The target is the UDP-glycosyltransferase/glycogen phosphorylase of Dichomitus squalens.

Target sequence: MPSGAFEAVKAEMPSSKETVSDESHAQEVLAFLDRSLASHGEKSVIYVFFGSLFWPTDPKKLYAVLGVLMDRNIPFVMSEAAVLSKRLPKEVQEKVVQYGYGLVSKWVPQQALLDHPATGWSLSHGGHNSTLETIMAGVPTIVWPIIADQPMNATYLSEDLDVAYELIEVRNGTGAGKIFRNGRVPIATIDAVKAEMGEILDRAFGEDGRRKRENLQRLRKTLQEAWSEHGVARREVEAFLDDL

Starting minibinder sequence: MFRLRREFRFKSADGEDVIVRLYANPDMVRITVSADGFTATVFLDKDDPDLNPDYVLENIMLLVFGVLARVARRR

Predicted starting complex, target first:
């Protein structure tokens, strides 16, 4: 069974036990995306996820980011599928329900979501698989690095390739020290997270974000044919491993 | 020690040749990606039970990002 970032249409390859519940979650997510497309337009939705394992270590910063999305009338889908995920506090869940344009799901049909015309941005930890999957779907990312080793991808994508944003103020504990590449010291408070998220959203839904999306399409084109199911990269790697 | 086993290339959106080379010795795999004079390298253990095409392709793509980022910085 092929896996990886460039498997386009079968995003939610079932593990084993998730047949009926996955179909119900998929229907709910796709209906939400259709509704958001109708009400908020193309590329309006932010997809929030942290891969298969990790979750923010200070979840109050996540709740603050969701609050900023709701205050700005930005529709979102958040996955709680990660092993280390924590349920939203009841008060936050109630705010999301009252808001009406947020959906939180234990399971998400990820490739169908990324391919949906309503999906405009992802917000994720910047892991290798997540980065590849979003690029191949043409969806730019706001990176929330959780582990210090993840910032290398964030730097390449945000500063050098100009296809992403990086959240700095979400760092905490030992990760909140001076950032050597630019000398910046995170303030790392809830208010700093809110301010940074607001500034990024202003850029993401404006001209700066349109430029980053255009840059992402060029990066996607670089990889798309070679990484396809019959592309040169896959063929050569398979041949290499067969003879190893 | 390391012998070149496979080599392939593709074009970036800006027309750069991106060249991937796959090497092996008895214990290890070495992967290099080059563009515009920059090269990035990773080593993988042959005995890694997760050594499969998707894992290798993920490593190649990471090297591609690193090399293309360096090309972009030069401009």
């Amino acid at each position: 069974m092929p896996s990886g970032a460039f498997e386009a249409v079968k995003a939610e390859m079932p593990s084993s036990k998730e047949t009926v519940s996955d179909e119900s979650h998929a229907q709910e997510v796709l209906a939400f995306l259709d509704r958001s497309l109708a009400s908020h337009g193309e590329k309006s939705v932010i997809y929030v996820f942290f891969g298969s394992l990790f979750w923010p270590t200070d979840p109050k910063k996540l709740y603050a980011v969701l609050g900023v999305l709701m205050d700005r009338n930005i529709p979102f889908v958040m996955s709680e599928a990660a092993v280390l995920s924590k349920r939203l506090p009841k008060e936050v869940q109630e705010k999301v329900v009252q808001y009406g344009y947020g959906l939180v799901s234990k399971w998400v049909p990820q490739q169908a979501l990324l391919d949906h015309p309503a999906t405009g941005w992802s917000l994720s930890h910047g892991g290798h698989n997540s980065t590849l999957e979003t690029i191949m779907a043409g969806v730019p990312t706001i990176v929330w690095p959780i582990i210090a080793d993840q910032p290398m991808n964030a730097t390449y994508l945000s500063e050098d390739l100009d296809v992403a944003y990086e959240l700095i103020e979400v760092r905490n504990g030992t990760g909140a020290g001076k950032i050597f590449r630019n000398g910046r010291v995170p303030i790392a408070t809830i208010d700093a997270v809110k301010a940074e998220m607001g500034e990024i959203l202003d850029r993401a839904f404006g001209e700066d974000g349109r430029r980053k999306r255009e840059n992402l399409q060029r990066l996607r084109k670089t990889l798309q044919e070679a990484w396809s199911e019959h592309g040169v990269a896959r063929r050569e790697v398979e041949a290499f491993l067969d003879d190893l | 020690m390391f012998r070149l086993r496979r080599e392939f290339r593709f074009k970036s959106a800006d027309g750069e040749d991106v060249i991937v080379r796959l090497y092996a010795n008895p214990d290890m795999v070495r992967i290099t990606v080059s563009a515009d004079g920059f090269t990035a390298t990773v080593f993988l253990d042959k005995d890694d039970p997760d050594l499969n095409p998707d894992y290798v392709l993920e490593n190649i793509m990471l090297l591609v990002f690193g090399v293309l980022a360096r090309v972009a910085r030069r401009r």

All structures and binding effects here are model predictions, and experiments might show something different.

The first round makes the substitution F10S in the binder's first strand, where the phenylalanine lies against target T222, A226 and W227. Predicted affinity falls sharply, and the starting design remains the reference. Serine touches only W227, and binder A13 loses its backbone hydrogen bond to target T222. A small polar side chain probably covers this largely nonpolar patch too poorly.

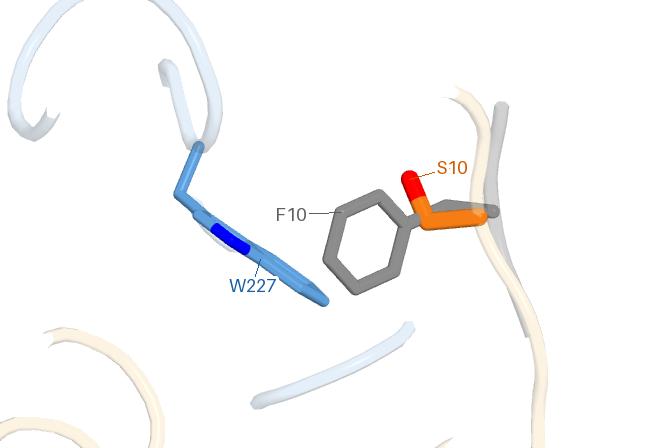
F10S beside target W227, with the old binder laid onto the new pose, the old side chain gray, the new one orange and target residues blue. Throughout, dashed lines are the polar contacts of just the one model drawn; only those that persist from model to model count as bonds in the text.

Round two pairs S12Q, at a first-strand serine grazing target T222, with R73N, at a helix arginine that forms a salt bridge with target D160. Binding drops steeply, per the model. Glutamine still grazes T222, while the shorter, neutral asparagine hardly reaches D160. The lost charge pair is a plausible cause, though neither substitution is tested alone.

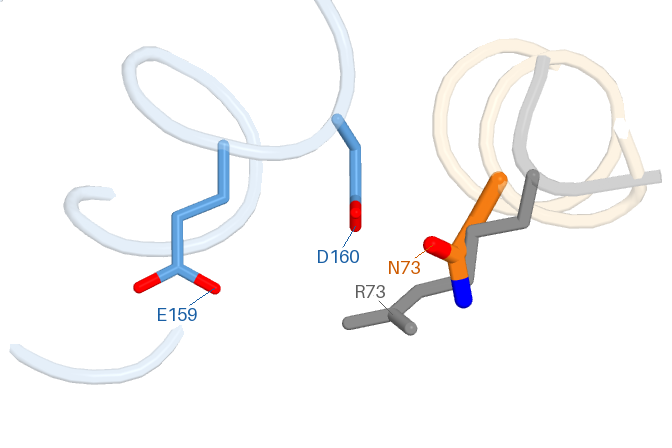
R73N with target E159 and D160.

Round three combines F10L, at the phenylalanine covering target T222, A226 and W227, with Y23S, at a second-strand tyrosine that skims target F240. If tested, this variant should come out far behind the reference. Leucine only brushes target A226, V232 and A233, and serine still skims F240. Thinner packing or a less stable binder sheet could be responsible.

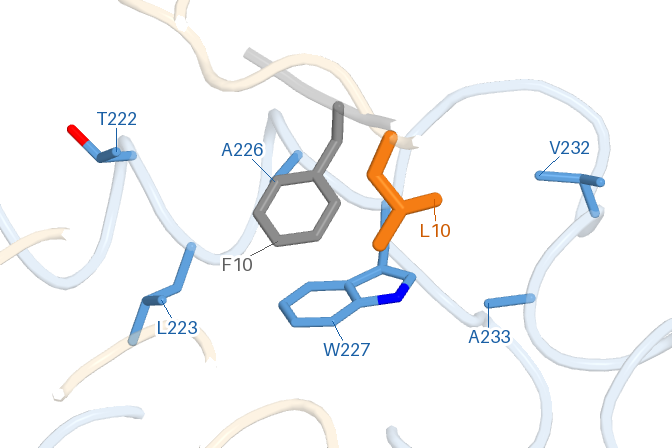
F10L with target T222, L223, A226, W227, V232 and A233.

Next come F8I and F65E. The strand residue F8 rests on target V232, A233 and E236, and the helix residue F65 on target T131, I135, L219 and L223. Predicted affinity goes down greatly. The binder shifts, with isoleucine keeping A233 and E236 and glutamate meeting L219 and T222. Putting a charge into a hydrophobic site is probably costly, although F8I may contribute.

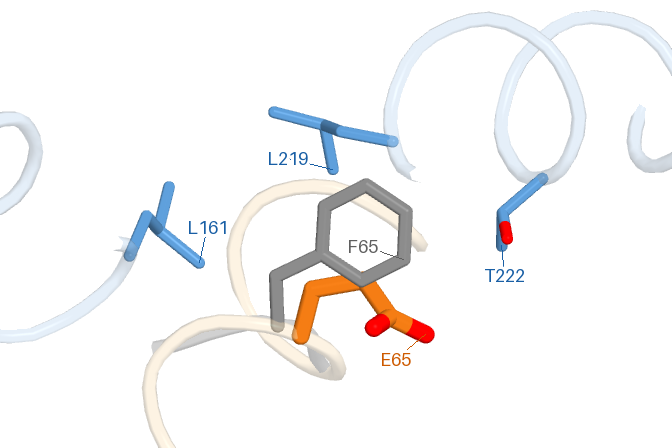
F65E with target L161, L219 and T222, the old binder laid onto the new pose.

Round five tries E58R and L62W on the binder's helix, where the glutamate grazes target N129 and the leucine contacts target H128. Modelled binding rises, and this variant becomes the reference. Arginine hydrogen-bonds to N129 and lies against target L132, while tryptophan spreads across target H128, T131, L132 and N153. The broad ring seems to fill space that leucine left open, but the gain belongs to the pair.

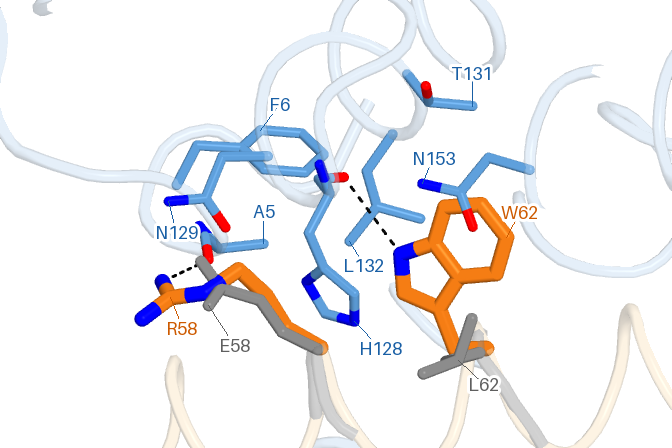
L62W and E58R with target residues including H128, N129, T131, L132 and N153.

Round six introduces R5L, at a first-strand residue resting on target F240, and L51H, at a loop residue touching target L241. In a test, the variant should be about level with the reference, which is retained. Leucine keeps the F240 contact, as arginine's aliphatic stem presumably did, while histidine finds no lasting partner. The L241 contact from this loop appears dispensable.

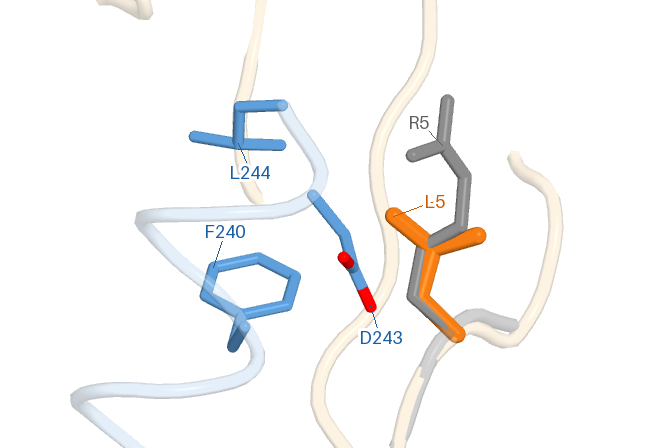
R5L with target F240, D243 and L244.

Round seven makes F8L, at the ring on target V232, A233 and E236, and L57Q, at a helix leucine nestled among target W227, A233, R234 and V237. Predicted affinity stays about the same, and the reference stands. In a shifted pose, L8 keeps only E236, while glutamine holds W227, R234 and V237 and hydrogen-bonds to R234. That bond may offset the reduced packing.

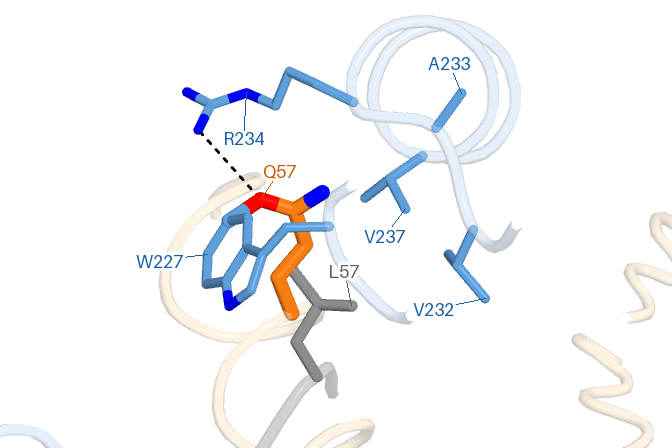
L57Q with target W227, V232, A233, R234 and V237.

Round eight tries Y23F, at the tyrosine skimming target F240, with R58N, at the arginine engaging target N129 and L132. Binding holds steady in the model, so neither is adopted. Phenylalanine still skims F240, and asparagine preserves both the N129 hydrogen bond and the L132 contact. Hydrogen bonding may therefore matter more than positive charge at binder position 58.

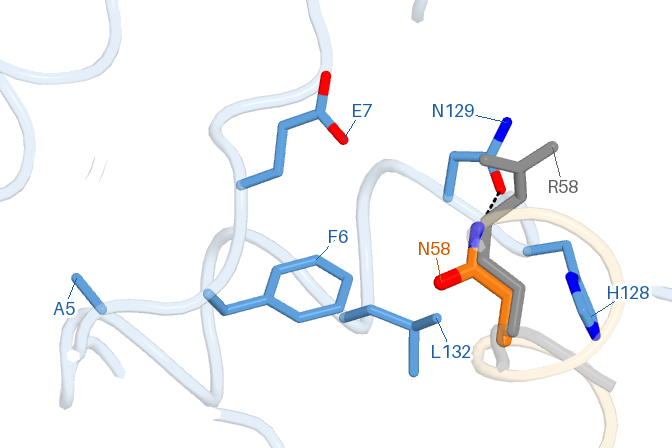
R58N with target residues including H128, N129 and L132.

Round nine makes the single substitution G66E, at a helix glycine with no stable target contact. If tested, it should come out ahead, and it becomes the reference. Glutamate lies against target Y156, while binder F10 moves from target T222 and W227 to E225. The benefit likely comes from the added contact, from replacing a flexible glycine within a helix, or from both.

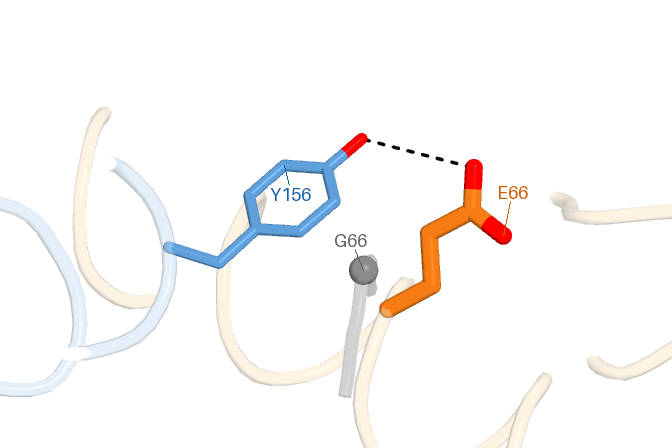
G66E with target Y156.

Round ten combines F8H, at the ring on target V232, A233 and E236, with L57F, at the leucine among target W227, A233, R234 and V237. Predicted affinity goes down. Histidine touches only V232, and phenylalanine keeps the leucine's partners except A233. A more polar ring at position 8 or a bulkier, rigid one at 57 may fit poorly against this target helix.

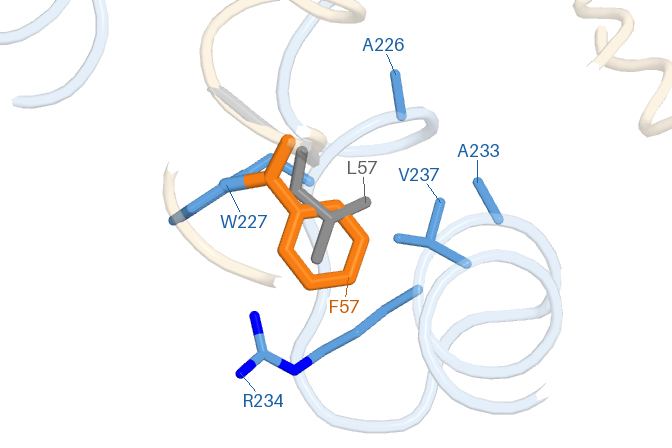
L57F with target A226, W227, A233, R234 and V237.

Round eleven tries I60W and A72Y, at helix residues that lightly touch target A226 and V237, and target D160 and L161, respectively. Modelled binding drops a long way. Yet tryptophan now presses on target A226 and A233, and tyrosine on L161. These added contacts do not explain the loss, though the large rings might crowd the interface or the binder's own core.

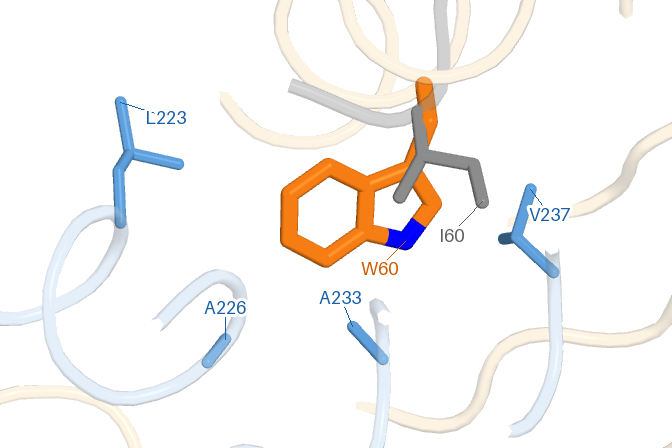
I60W with target L223, A226, A233 and V237.

Round twelve pairs F10L, where the phenylalanine now rests on target E225, with V64I, where the helix valine touches target L223. The variant is expected to come out ahead in a test, and it becomes the reference. Leucine settles on target A226, isoleucine keeps L223, and binder M61 also reaches L223. Slightly snugger aliphatic packing may be the reason. Since F10L was also part of round three's steep loss, its effect may depend on its surroundings, or Y23S may have caused that loss.

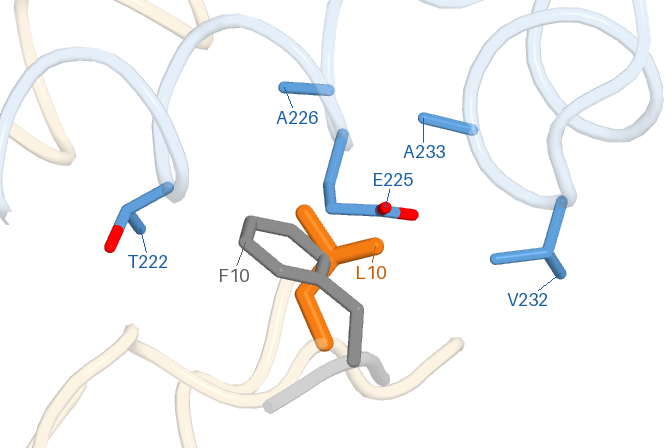
F10L with target T222, E225, A226, V232 and A233.

Round thirteen makes K11Q, at a first-strand lysine grazing target T222, and L22R, at a second-strand leucine lying on target V237 and F240. Predicted affinity goes down. Glutamine has no lasting contact, while arginine forms salt bridges with target E236 and D243. The pose shifts, and binder R5 and R6 lose interactions with that same stretch. The new charge pairs apparently fail to repay the lost hydrophobic packing and displaced neighbours.

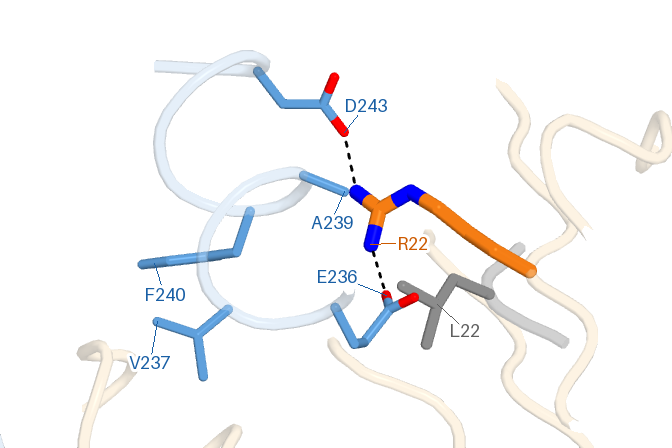
L22R with target E236, V237, A239, F240 and D243.

Round fourteen tries Y55L and L63G, at helix positions without steady target contacts. Binding holds level, per the model, and the reference is kept. Leucine reaches target K10, glycine brushes target F6, and binder N59 hydrogen-bonds to the backbone of target V9. These contacts near the target's N-terminus may add little, or may just balance the cost of a helical glycine.

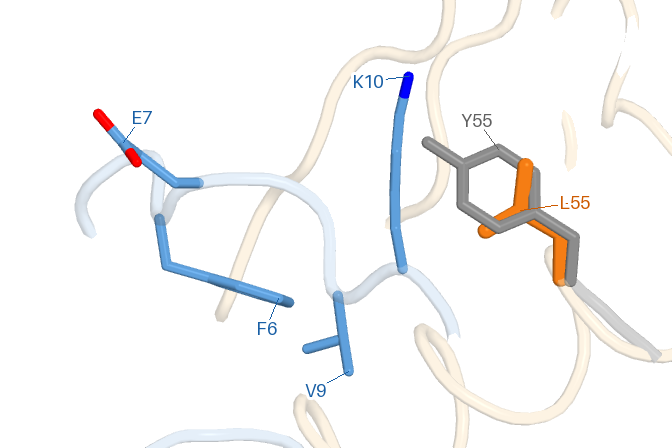
Y55L with target F6, E7, V9 and K10.

Round fifteen combines R9M, at a first-strand arginine grazing target V232, with D14S, at a loop aspartate salt-bridged to target R218. If tested, the variant should roughly match the reference, so it is set aside. Methionine still grazes V232, and serine loses the bridge. This charge pair is perhaps worth little because water competes for it.

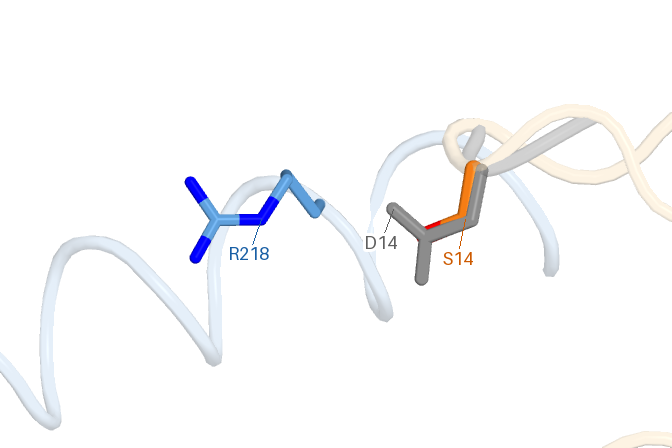
D14S with target R218.

The best design is the reference from round twelve, carrying F10L, E58R, L62W, V64I and G66E. It is predicted to bind far better than the starting design, with a confidently modelled interface.

Final sequence: MFRLRREFRLKSADGEDVIVRLYANPDMVRITVSADGFTATVFLDKDDPDLNPDYVLRNIMWLIFEVLARVARRR

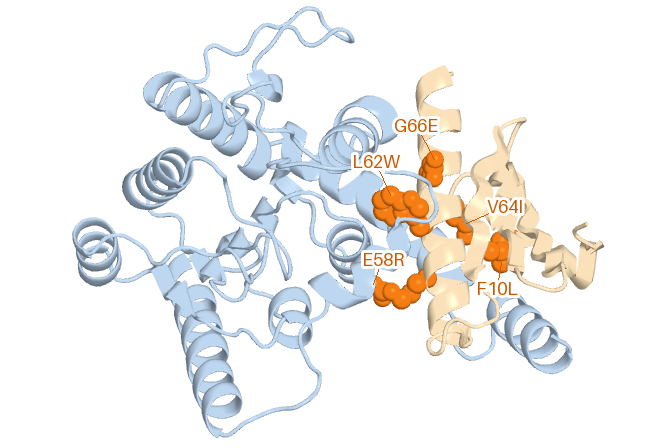
The whole final complex, with the target pale blue, the binder pale orange and the side chains that differ from the start as orange spheres.

Against this target, the predictions favor a broad hydrophobic face with polar contacts around it. On the binder's helix, that means aliphatic side chains at 57, 61 and 64 against target L223, W227 and V237, although glutamine is tolerated at 57 alongside F8L. It also means large rings at 62 and 65, covering target H128, T131, L132, I135 and L157. On the strands, the favored residues are nonpolar at 8, 10 and 22, facing target A226, A233, V237 and F240.

Among polar positions, the predictions favor a hydrogen-bond donor at binder 58 for target N129, glutamate rather than glycine at 66 beside target Y156, and arginine at 73 for target D160. Binder positions 5, 14 and 51 appear more forgiving. They disfavor serine at 10 and, on evidence from paired substitutions, a charge at 22 or 65, serine at 23, and extra aromatic bulk at 57, 60 or 72.